Designing a minibinder for an Ostreococcus PDZ domain-containing protein

The target, a PDZ domain-containing protein from Ostreococcus, has this sequence: MSAAPRRAPDPPALRARARSTRHRDARCRAAVVRRTGEDEPTQTPGVVRRAFAVDLGGPTPAAVALAFPDATDAVCFELTRPLGVVFEQRLSGATTEIFVDEVVENGAAAKAGVERGDVLRLCTAVFEVSAPVDVTTWLNPPAKRKVKAYYECDAKPFDSVMDALASHGVQIDTPNGKEDVKFVGLVLQRARA

The starting design is a 63-residue minibinder: SEKYLLVSTIEVDGRTYSQGAWFDEDVTDAEIDRHKAEVRRQVARQFPGKEPRIRFELAEAED

Structure prediction before any mutation:
């Protein structure tokens, strides 16, 4: 369906419509929050707040910021299914965390560099949404839509997180029509040596 | 090269939206302020008559 120019790289204006290309750029880059609100420095001891831009198929990246313990790194992955990782739940202080218990040899996670002990902080998931209901939509209910969104995993029930990870094997509705979801996005917390 | 990420978080009608914008290493404070003003303008257009709350976080890329 592409009537667009073939692969001619646009000079710097490409960002205006570049989301349709399957470019291998780093979409899950981590950034350390330096300022919040009106230029107030981040001052929480022992915690680094990191931000991520997550490509959800919209015109601009969605973004999220999470607090990480100082002695940890954030690592980001986009993996095909099956992921090749076994997650487990454990207590962490007054709450729970979900961590990588095993990495399947030669699986997607192993090839990407997921490590045992990594803590799952965020993933993508596919959600079903409906338009708001009013009088006209009661008579002709709108079609349900599937969208890819981020899912924060902290303190979530294990089964809910596993359901989120399992939700990607469908098509989603984008401005360009229905598209297959091939990748599961993950943000993991990795202890620093 | 992309060095800074501005996270814009918008709260309106009990819902939260967020988006990111990358800036190169040589970006100035004035350029960032213009972007914030543009975000405020776009949000006002999308939610006419509402009172959205907008929060900004500026982050620096690792590596």
């Amino acid at each position: 369906m592409s009537a667009a120019p073939r692969r001619a790289p646009d000079p710097p204006a490409l960002r205006a419509r570049a989301r349709s290309t399957r470019h291998r750029d780093a979409r899950c880059r981590a950034a350390v929050v330096r300022r919040t609100g009106e230029d107030e420095p981040t001052q929480t001891p022992g915690v680094v707040r990191r931000a991520f831009a997550v490509d959800l198929g919209g015109p601009t990246p969605a973004a999220v910021a999470l607090a990480f313990p100082d002695a940890t790194d954030a690592v980001c992955f986009e993996l095909t299914r099956p992921l090749g990782v076994v997650f487990e739940q454990r207590l962490s202080g007054a709450t729970t965390e979900i961590f990588v218990d095993e990495v399947v040899e030669n699986g997607a996670a192993a090839k990407a560099g997921v490590e045992r002990g990594d803590v799952l902080r965020l993933c993508t998931a596919v959600f079903e949404v409906s338009a708001p209901v009013d009088v006209t939509t009661w008579l002709n209910p709108p079609a349900k839509r599937k969208v890819k969104a981020y899912y924060e995993c902290d303190a979530k029930p294990f089964d809910s997180v596993m359901d989120a990870l399992a939700s990607h094997g469908v098509q989603i509705d984008t401005p360009n029509g229905k598209e297959d979801v091939k990748f599961v996005g993950l943000v993991l917390q990795r202890a620093r040596a | 090269s992309e060095k800074y990420l501005l996270v814009s978080t918008i709260e309106v009608d009990g819902r939260t939206y967020s988006q990111g914008a990358w800036f190169d290493e040589d970006v100035t404070d004035a350029e960032i302020d213009r972007h914030k003003a543009e975000v405020r303008r776009q949000v006002a257009r999308q939610f006419p008559g509402k009172e959205p709350r907008i929060r900004f976080e500026l982050a620096e890329a690792e590596d």

At the site, the binder's third strand makes backbone hydrogen bonds along target residues Val32 to Gly37, a stretch that includes Arg34 and Arg35. Its first two strands meet an alanine-rich surface around target Ala51, Ala53, Pro61 and Ala63. All structures and binding changes here are computed predictions, unconfirmed by measurement. Each step alters the baseline, meaning the best design so far.

Problem 1. What does Leu5Arg, in the binder's first strand, do?

Solution. The design is far inferior by the score. Leu5 rests against target Ala31, Ala51, Phe52 and Ala53, whereas the arginine variant has no reliable bound position. This nonpolar patch probably cannot compensate for burying a charge. Leu5 stays.

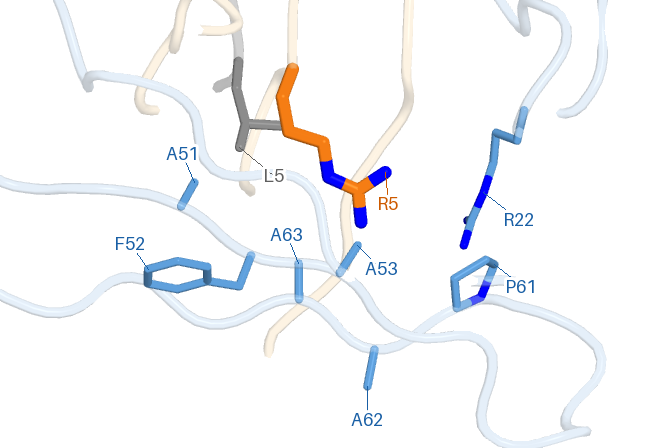
Leu5Arg near target Ala51, Phe52 and Ala53, with the old side chain gray, the new one orange and target residues blue. In every panel, a dashed line is a polar contact in that particular model; some don't hold up in repeat predictions, and the text doesn't count them.

Problem 2. How does Leu5His fare together with Lys36Leu in the binder's helix?

Solution. The pair is inferior by the score and is dropped. Again the binder cannot be placed with confidence. Lys36 only grazes target Asp39 in the baseline, so the likelier cause is the polar histidine on the patch that leucine covers, though the two effects are not separated.

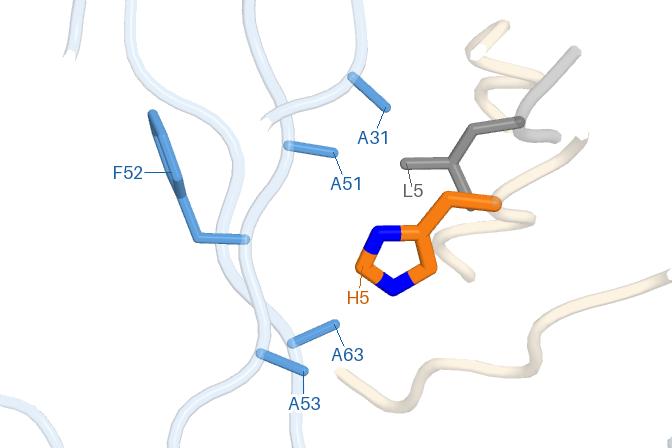
Leu5His near target Ala31, Ala51 and Phe52.

Problem 3. What follows from Ala61Phe, in the loop after the third strand?

Solution. By the score, this design is far superior, and it becomes the baseline. Alanine hardly reaches target Arg29, Ala30 and Ala31, while phenylalanine lies against all three, plausibly burying more surface. The binder also shifts: its Leu5, Val7 and Trp22 gain contacts with target Ala63, Val64 and Ala53, respectively. The losses include the salt bridge from binder Glu2 to target Arg29.

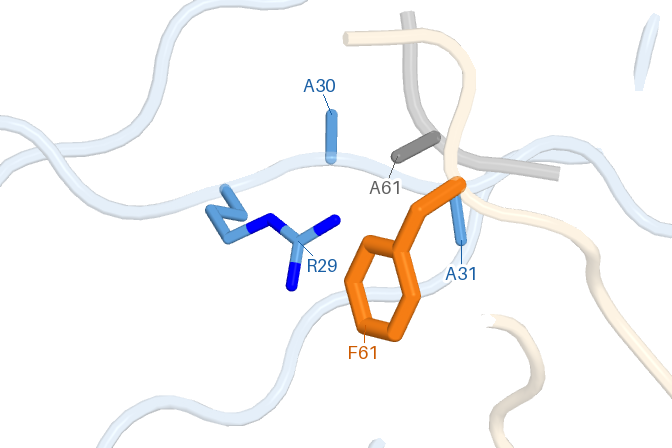
Ala61Phe beside target Arg29, Ala30 and Ala31.

Problem 4. What happens with Arg15Lys in the second strand and Leu58Met in the third?

Solution. The result is far inferior by the score, so neither is kept. Met58 preserves the backbone hydrogen bonds to target Arg34 and Arg35 but loses leucine's packing against Arg35. Position 15 gives up only faint contact with target Val129 and Ala131. That points tentatively to position 58, where branched leucine may fit the arginine's hydrocarbon stem better.

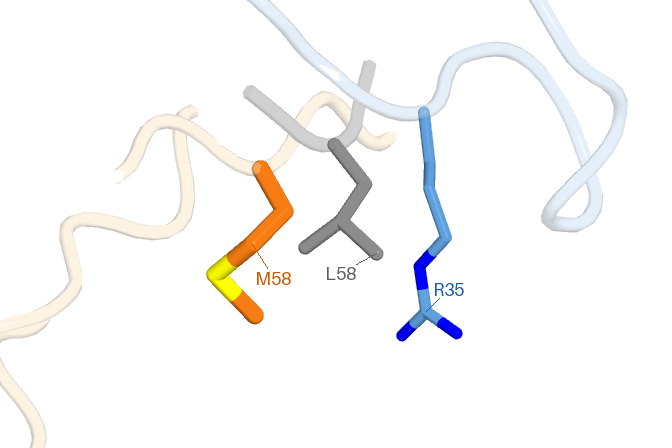
Leu58Met beside target Arg35.

Problem 5. How do Arg55Ser, in the third strand, and Phe61Arg compare with the baseline?

Solution. Together they are far inferior by the score and are discarded. Ser55 removes a positive charge near target Arg49, which in principle should help. Arg61, however, only brushes target Ala30 and Ala31 and no longer packs against Arg29. The binder moves, and its Leu5, Val7 and Trp22 lose contacts. Replacing the ring with a cation probably outweighs any relief at position 55.

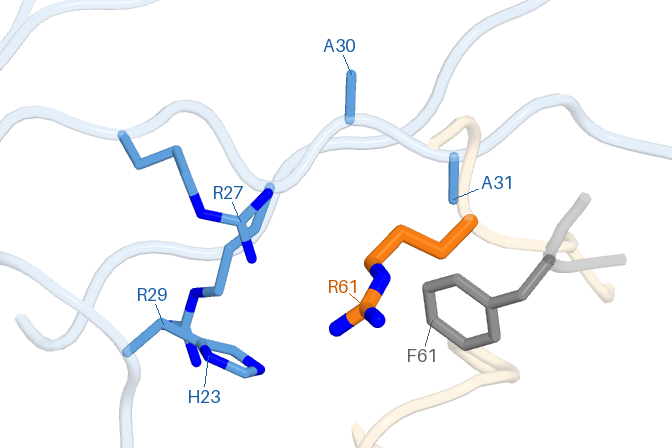
Phe61Arg near target Arg29, Ala30 and Ala31.

Problem 6. What comes of Arg15Leu with Arg45Thr in the helix?

Solution. The design is about level by the score, and the baseline stands. Arg15 has only its faint contact with target Val129 and Ala131, and Arg45 has no lasting partner. Neither replacement finds one. Although the binder shifts, these side chains seem to contribute little here.

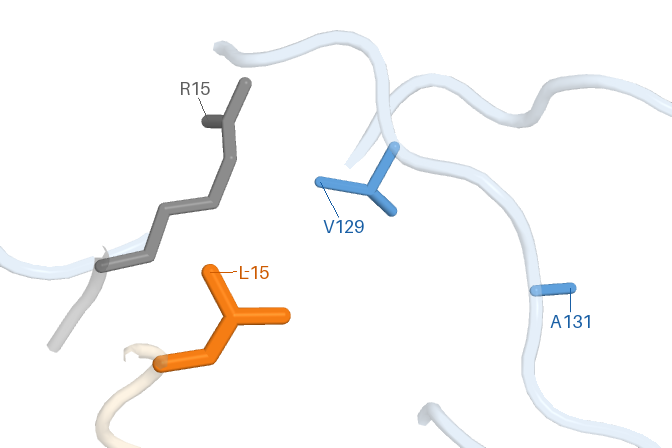
Arg15Leu near target Val129 and Ala131.

Problem 7. What is the effect of Glu60Lys in the third strand?

Solution. This substitution is far inferior by the score and is not kept. Glu60 makes a backbone hydrogen bond with target Val32 and a salt bridge with target Arg34, and Lys60 holds neither. The binder shifts, and its Leu5, Trp22 and Leu58 lose contacts too. Turning attraction to Arg34 into repulsion probably unsettles the strand pairing.

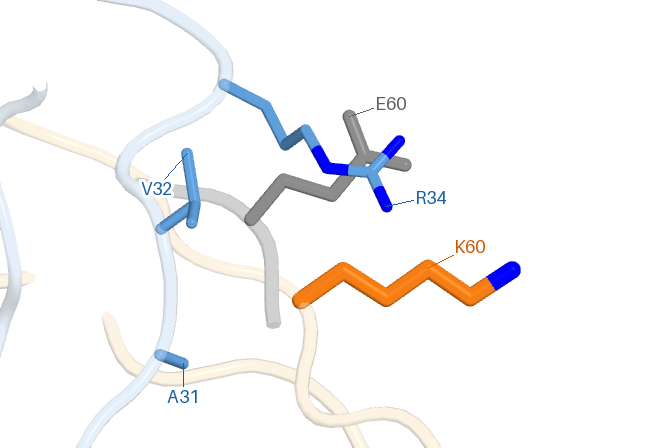
Glu60Lys beside target Val32 and Arg34.

Problem 8. How does Glu62Asp, near the binder's C-terminus, fare?

Solution. By the score it is roughly equal, so Glu62 remains. Glutamate leans on target Val32, while the shorter aspartate only skims target Ala30 as the binder shifts. The Val32 contact appears dispensable, at least when the negative charge is preserved.

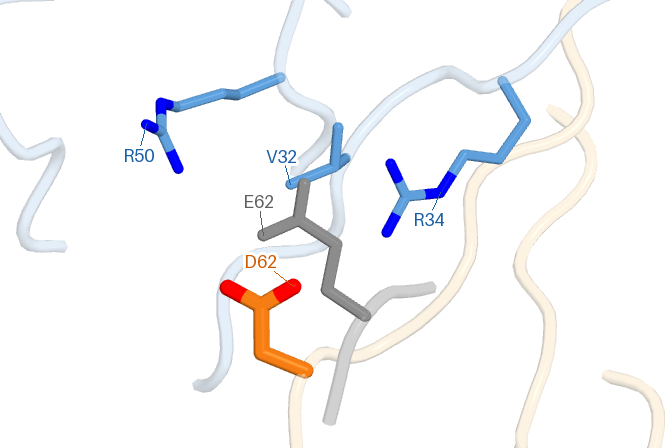
Glu62Asp near target Val32, Arg34 and Arg50.

Problem 9. What do Val43Tyr and Gln46Glu, both in the helix, do?

Solution. The pair is superior by the score and forms the new baseline. Val43 has no steady partner, but tyrosine reaches target Pro9, and aromatic rings often pack well on proline. Glu46 trades glutamine's packing on target Asp134 for light contacts there and nearby. Binder Thr16, Tyr17 and Gln42 also gain contacts with target Arg6, Pro9 and Pro11, respectively. Wider engagement of this N-terminal segment may explain the gain, but neither substitution can be credited alone.

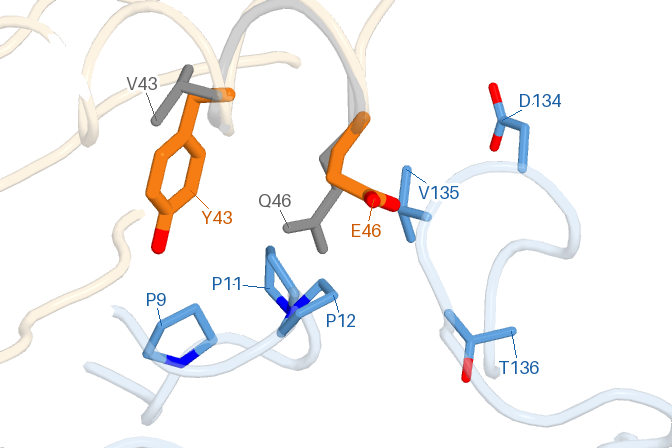
Val43Tyr and Gln46Glu near target Pro9, Pro11 and Asp134, with the old binder laid onto the new pose.

Problem 10. What happens with Glu60Trp?

Solution. The design proves far inferior by the score, and Glu60 stays. The bonds to target Val32 and Arg34 give way to a complex with no dependable arrangement. Tryptophan cannot form the salt bridge, and its bulk may also disturb the paired strands.

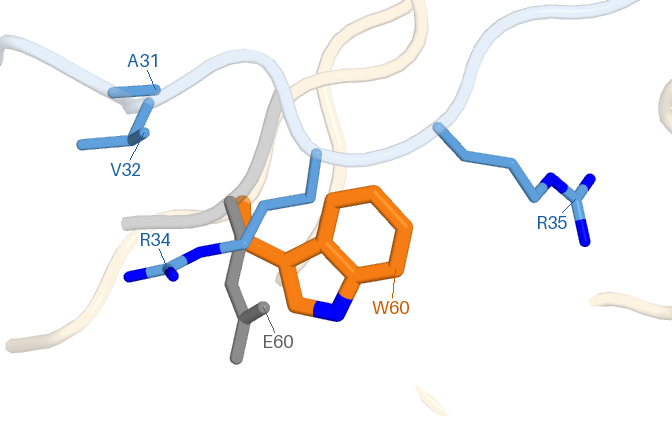
Glu60Trp near target Val32 and Arg34.

Problem 11. How does Ala59Thr, in the third strand, fare with Phe61Met?

Solution. By the score the combination is far inferior, and it is set aside. In the baseline, Ala59 fits against target Ala31 and Val33, and Phe61 covers target Arg29 to Ala31. The variant has no trustworthy placement. Threonine may crowd a tight space, methionine may lack the ring's broad face, or both.

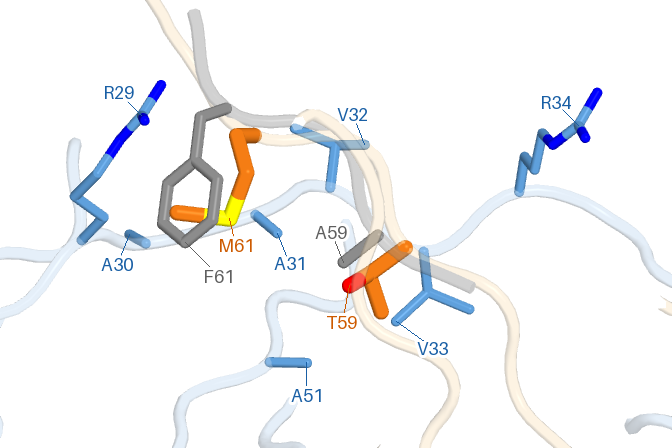
Ala59Thr and Phe61Met near target Arg29, Ala31 and Val33.

Problem 12. What results from Lys36Leu with Glu60Tyr?

Solution. This variant is far inferior by the score, leaving the baseline unchanged. Position 36 merely swaps a slight touch on target Gly37 for one on Glu38. Tyr60 loses both the backbone bond to target Val32 and the salt bridge to Arg34, and the shifted binder sheds contacts with target Arg6, Pro9 and Thr60. As with lysine and tryptophan, the missing glutamate is the likely cause.

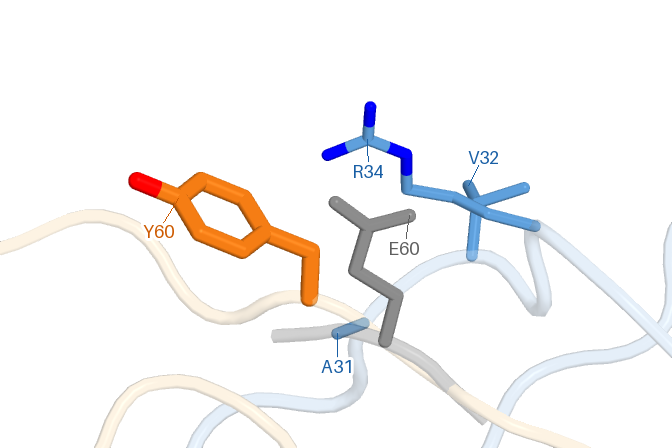
Glu60Tyr beside target Val32 and Arg34.

Problem 13. What do Glu46Leu and Glu62Arg do together?

Solution. They are far inferior by the score, and neither carries forward. Leu46 turns light contacts into packing on target Pro11 and Pro12, but Arg62 leaves target Val32, and binder Leu5 loses target Ala51 and Phe52. Since aspartate is tolerated at position 62, the suspect is a positive charge near an arginine-rich part of the target.

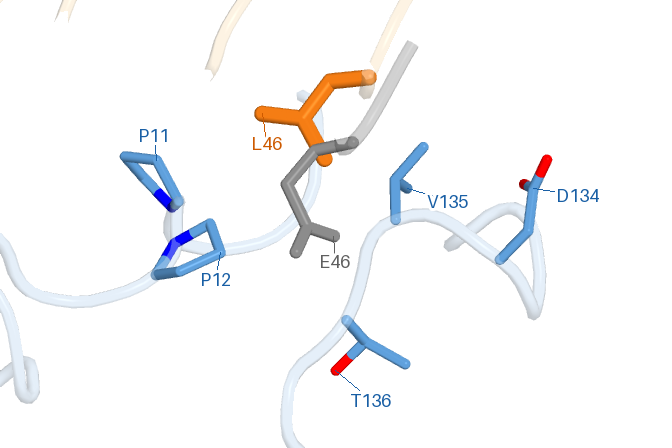
Glu46Leu near target Pro11, Pro12 and Asp134.

Problem 14. What follows from Arg15Gln with Ala30Glu in the helix?

Solution. The design is superior by the score and takes over as the baseline. Arg15 by now sits close to target Arg7, and neutral glutamine removes that pairing of like charges while touching it lightly. Position 30 has no steady contact before or after, though glutamate may suit the target's positive charge from a distance. Reduced repulsion is a plausible reason, even though binder Glu46 comes near target Asp134, but the two contributions are not separated.

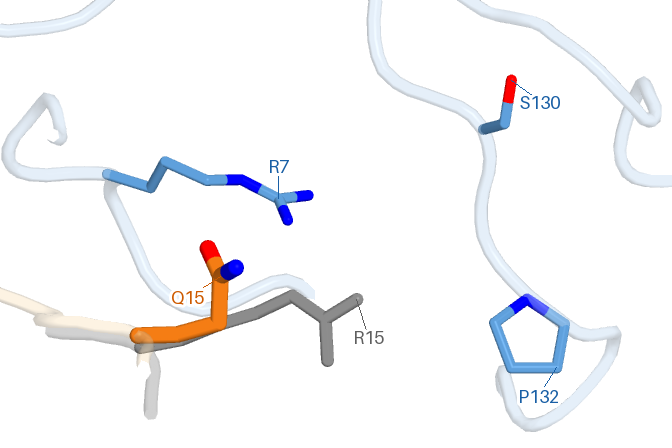
Arg15Gln near target Arg7, Ser130 and Pro132.

Problem 15. How does Glu46Ile compare?

Solution. It is essentially tied by the score, so Glu46 is retained. Glutamate packs on target Pro11 but lies near the like charge of Asp134, while isoleucine packs on target Pro132, Val133 and Asp134. Binder Asp24 gains a salt bridge to target Arg17, but binder Tyr43 loses target Pro9. The gains and losses may cancel.

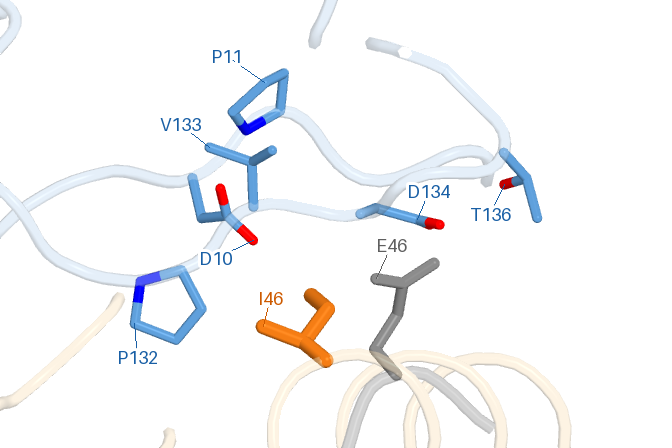
Glu46Ile near target Pro11, Val133 and Asp134.

Problem 16. What is the effect of Tyr43Trp with Glu57Asp in the third strand?

Solution. The pair comes out far inferior by the score and is dropped. Trp43 still packs on target Pro9. Asp57 keeps glutamate's contact with target Val33 and salt bridge to Arg49, adding contact with Ala65 and a hydrogen bond to Thr36. Binder Ser18 does lose its backbone bond to target Arg7, but the contacts offer no clear explanation for so large a decline.

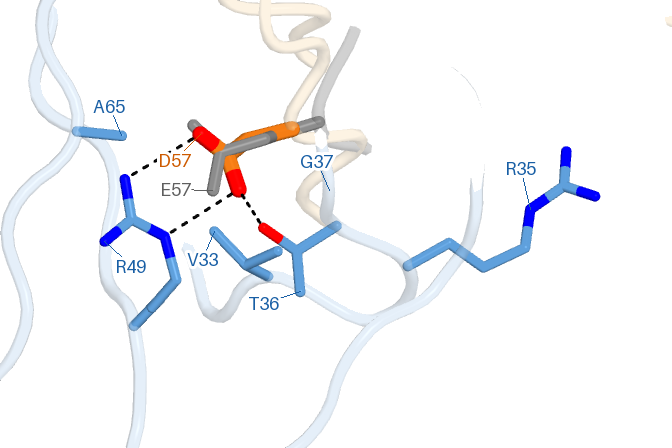
Glu57Asp among target Val33, Thr36, Arg49 and Ala65.

Problem 17. What comes of Gln15Ser with Gln42Met in the helix?

Solution. By the score there is no real change, and the baseline holds. Serine, like glutamine, just grazes target Arg7. Met42 keeps glutamine's contact with target Leu14 and adds Pro11, and binder Asp63 gains a salt bridge to target Arg29. More contacts evidently need not mean stronger predicted binding.

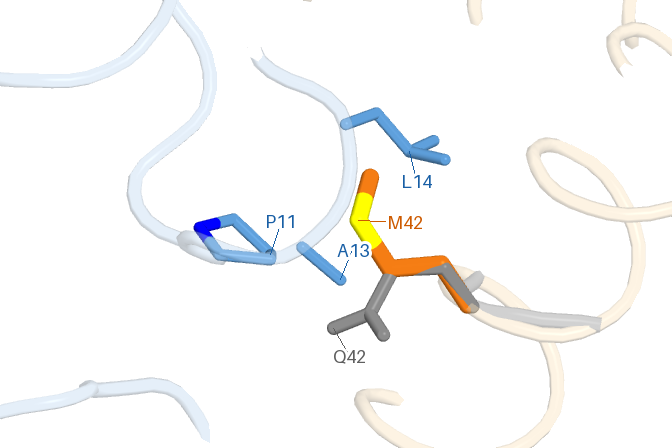
Gln42Met near target Pro11, Ala13 and Leu14.

The best design is that of step 14, carrying Arg15Gln, Ala30Glu, Val43Tyr, Gln46Glu and Ala61Phe. It is far superior to the start by the score, and its interface is predicted with confidence.

Its sequence is: SEKYLLVSTIEVDGQTYSQGAWFDEDVTDEEIDRHKAEVRRQYAREFPGKEPRIRFELAEFED

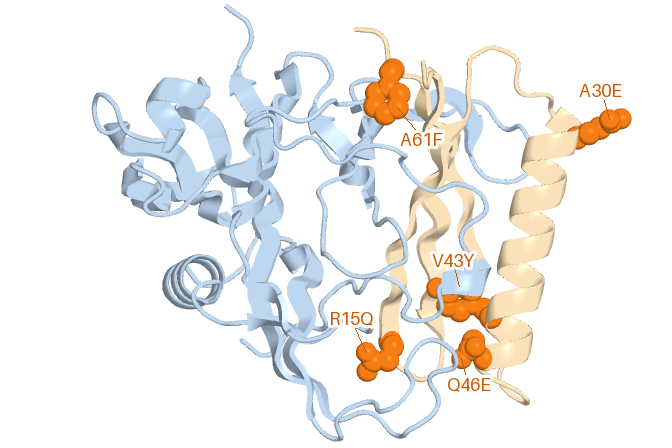
The whole final complex, with the target pale blue, the binder pale orange and side chains that differ from the start as orange spheres.

The predictions favor a binder whose third strand pairs with target Val32 to Gly37, with glutamate at position 60 to meet target Arg34. They also favor an aromatic ring at position 61 over target Arg29 to Ala31, and nonpolar leucine at position 5 against target Ala51 and Ala63. On less direct evidence from paired substitutions, they favor keeping Glu57 by target Arg49, Leu58 on target Arg35, a small Ala59 and an acidic residue at 62, along with Tyr43 on target Pro9 and an uncharged residue at 15 near target Arg7. Position 46 accepts either glutamate or isoleucine.

The predictions argue against charged or polar side chains at position 5, and against lysine or large aromatics at 60. Adding positive charge at 61 or 62 also looks unfavorable, probably because this target presents so many arginines of its own.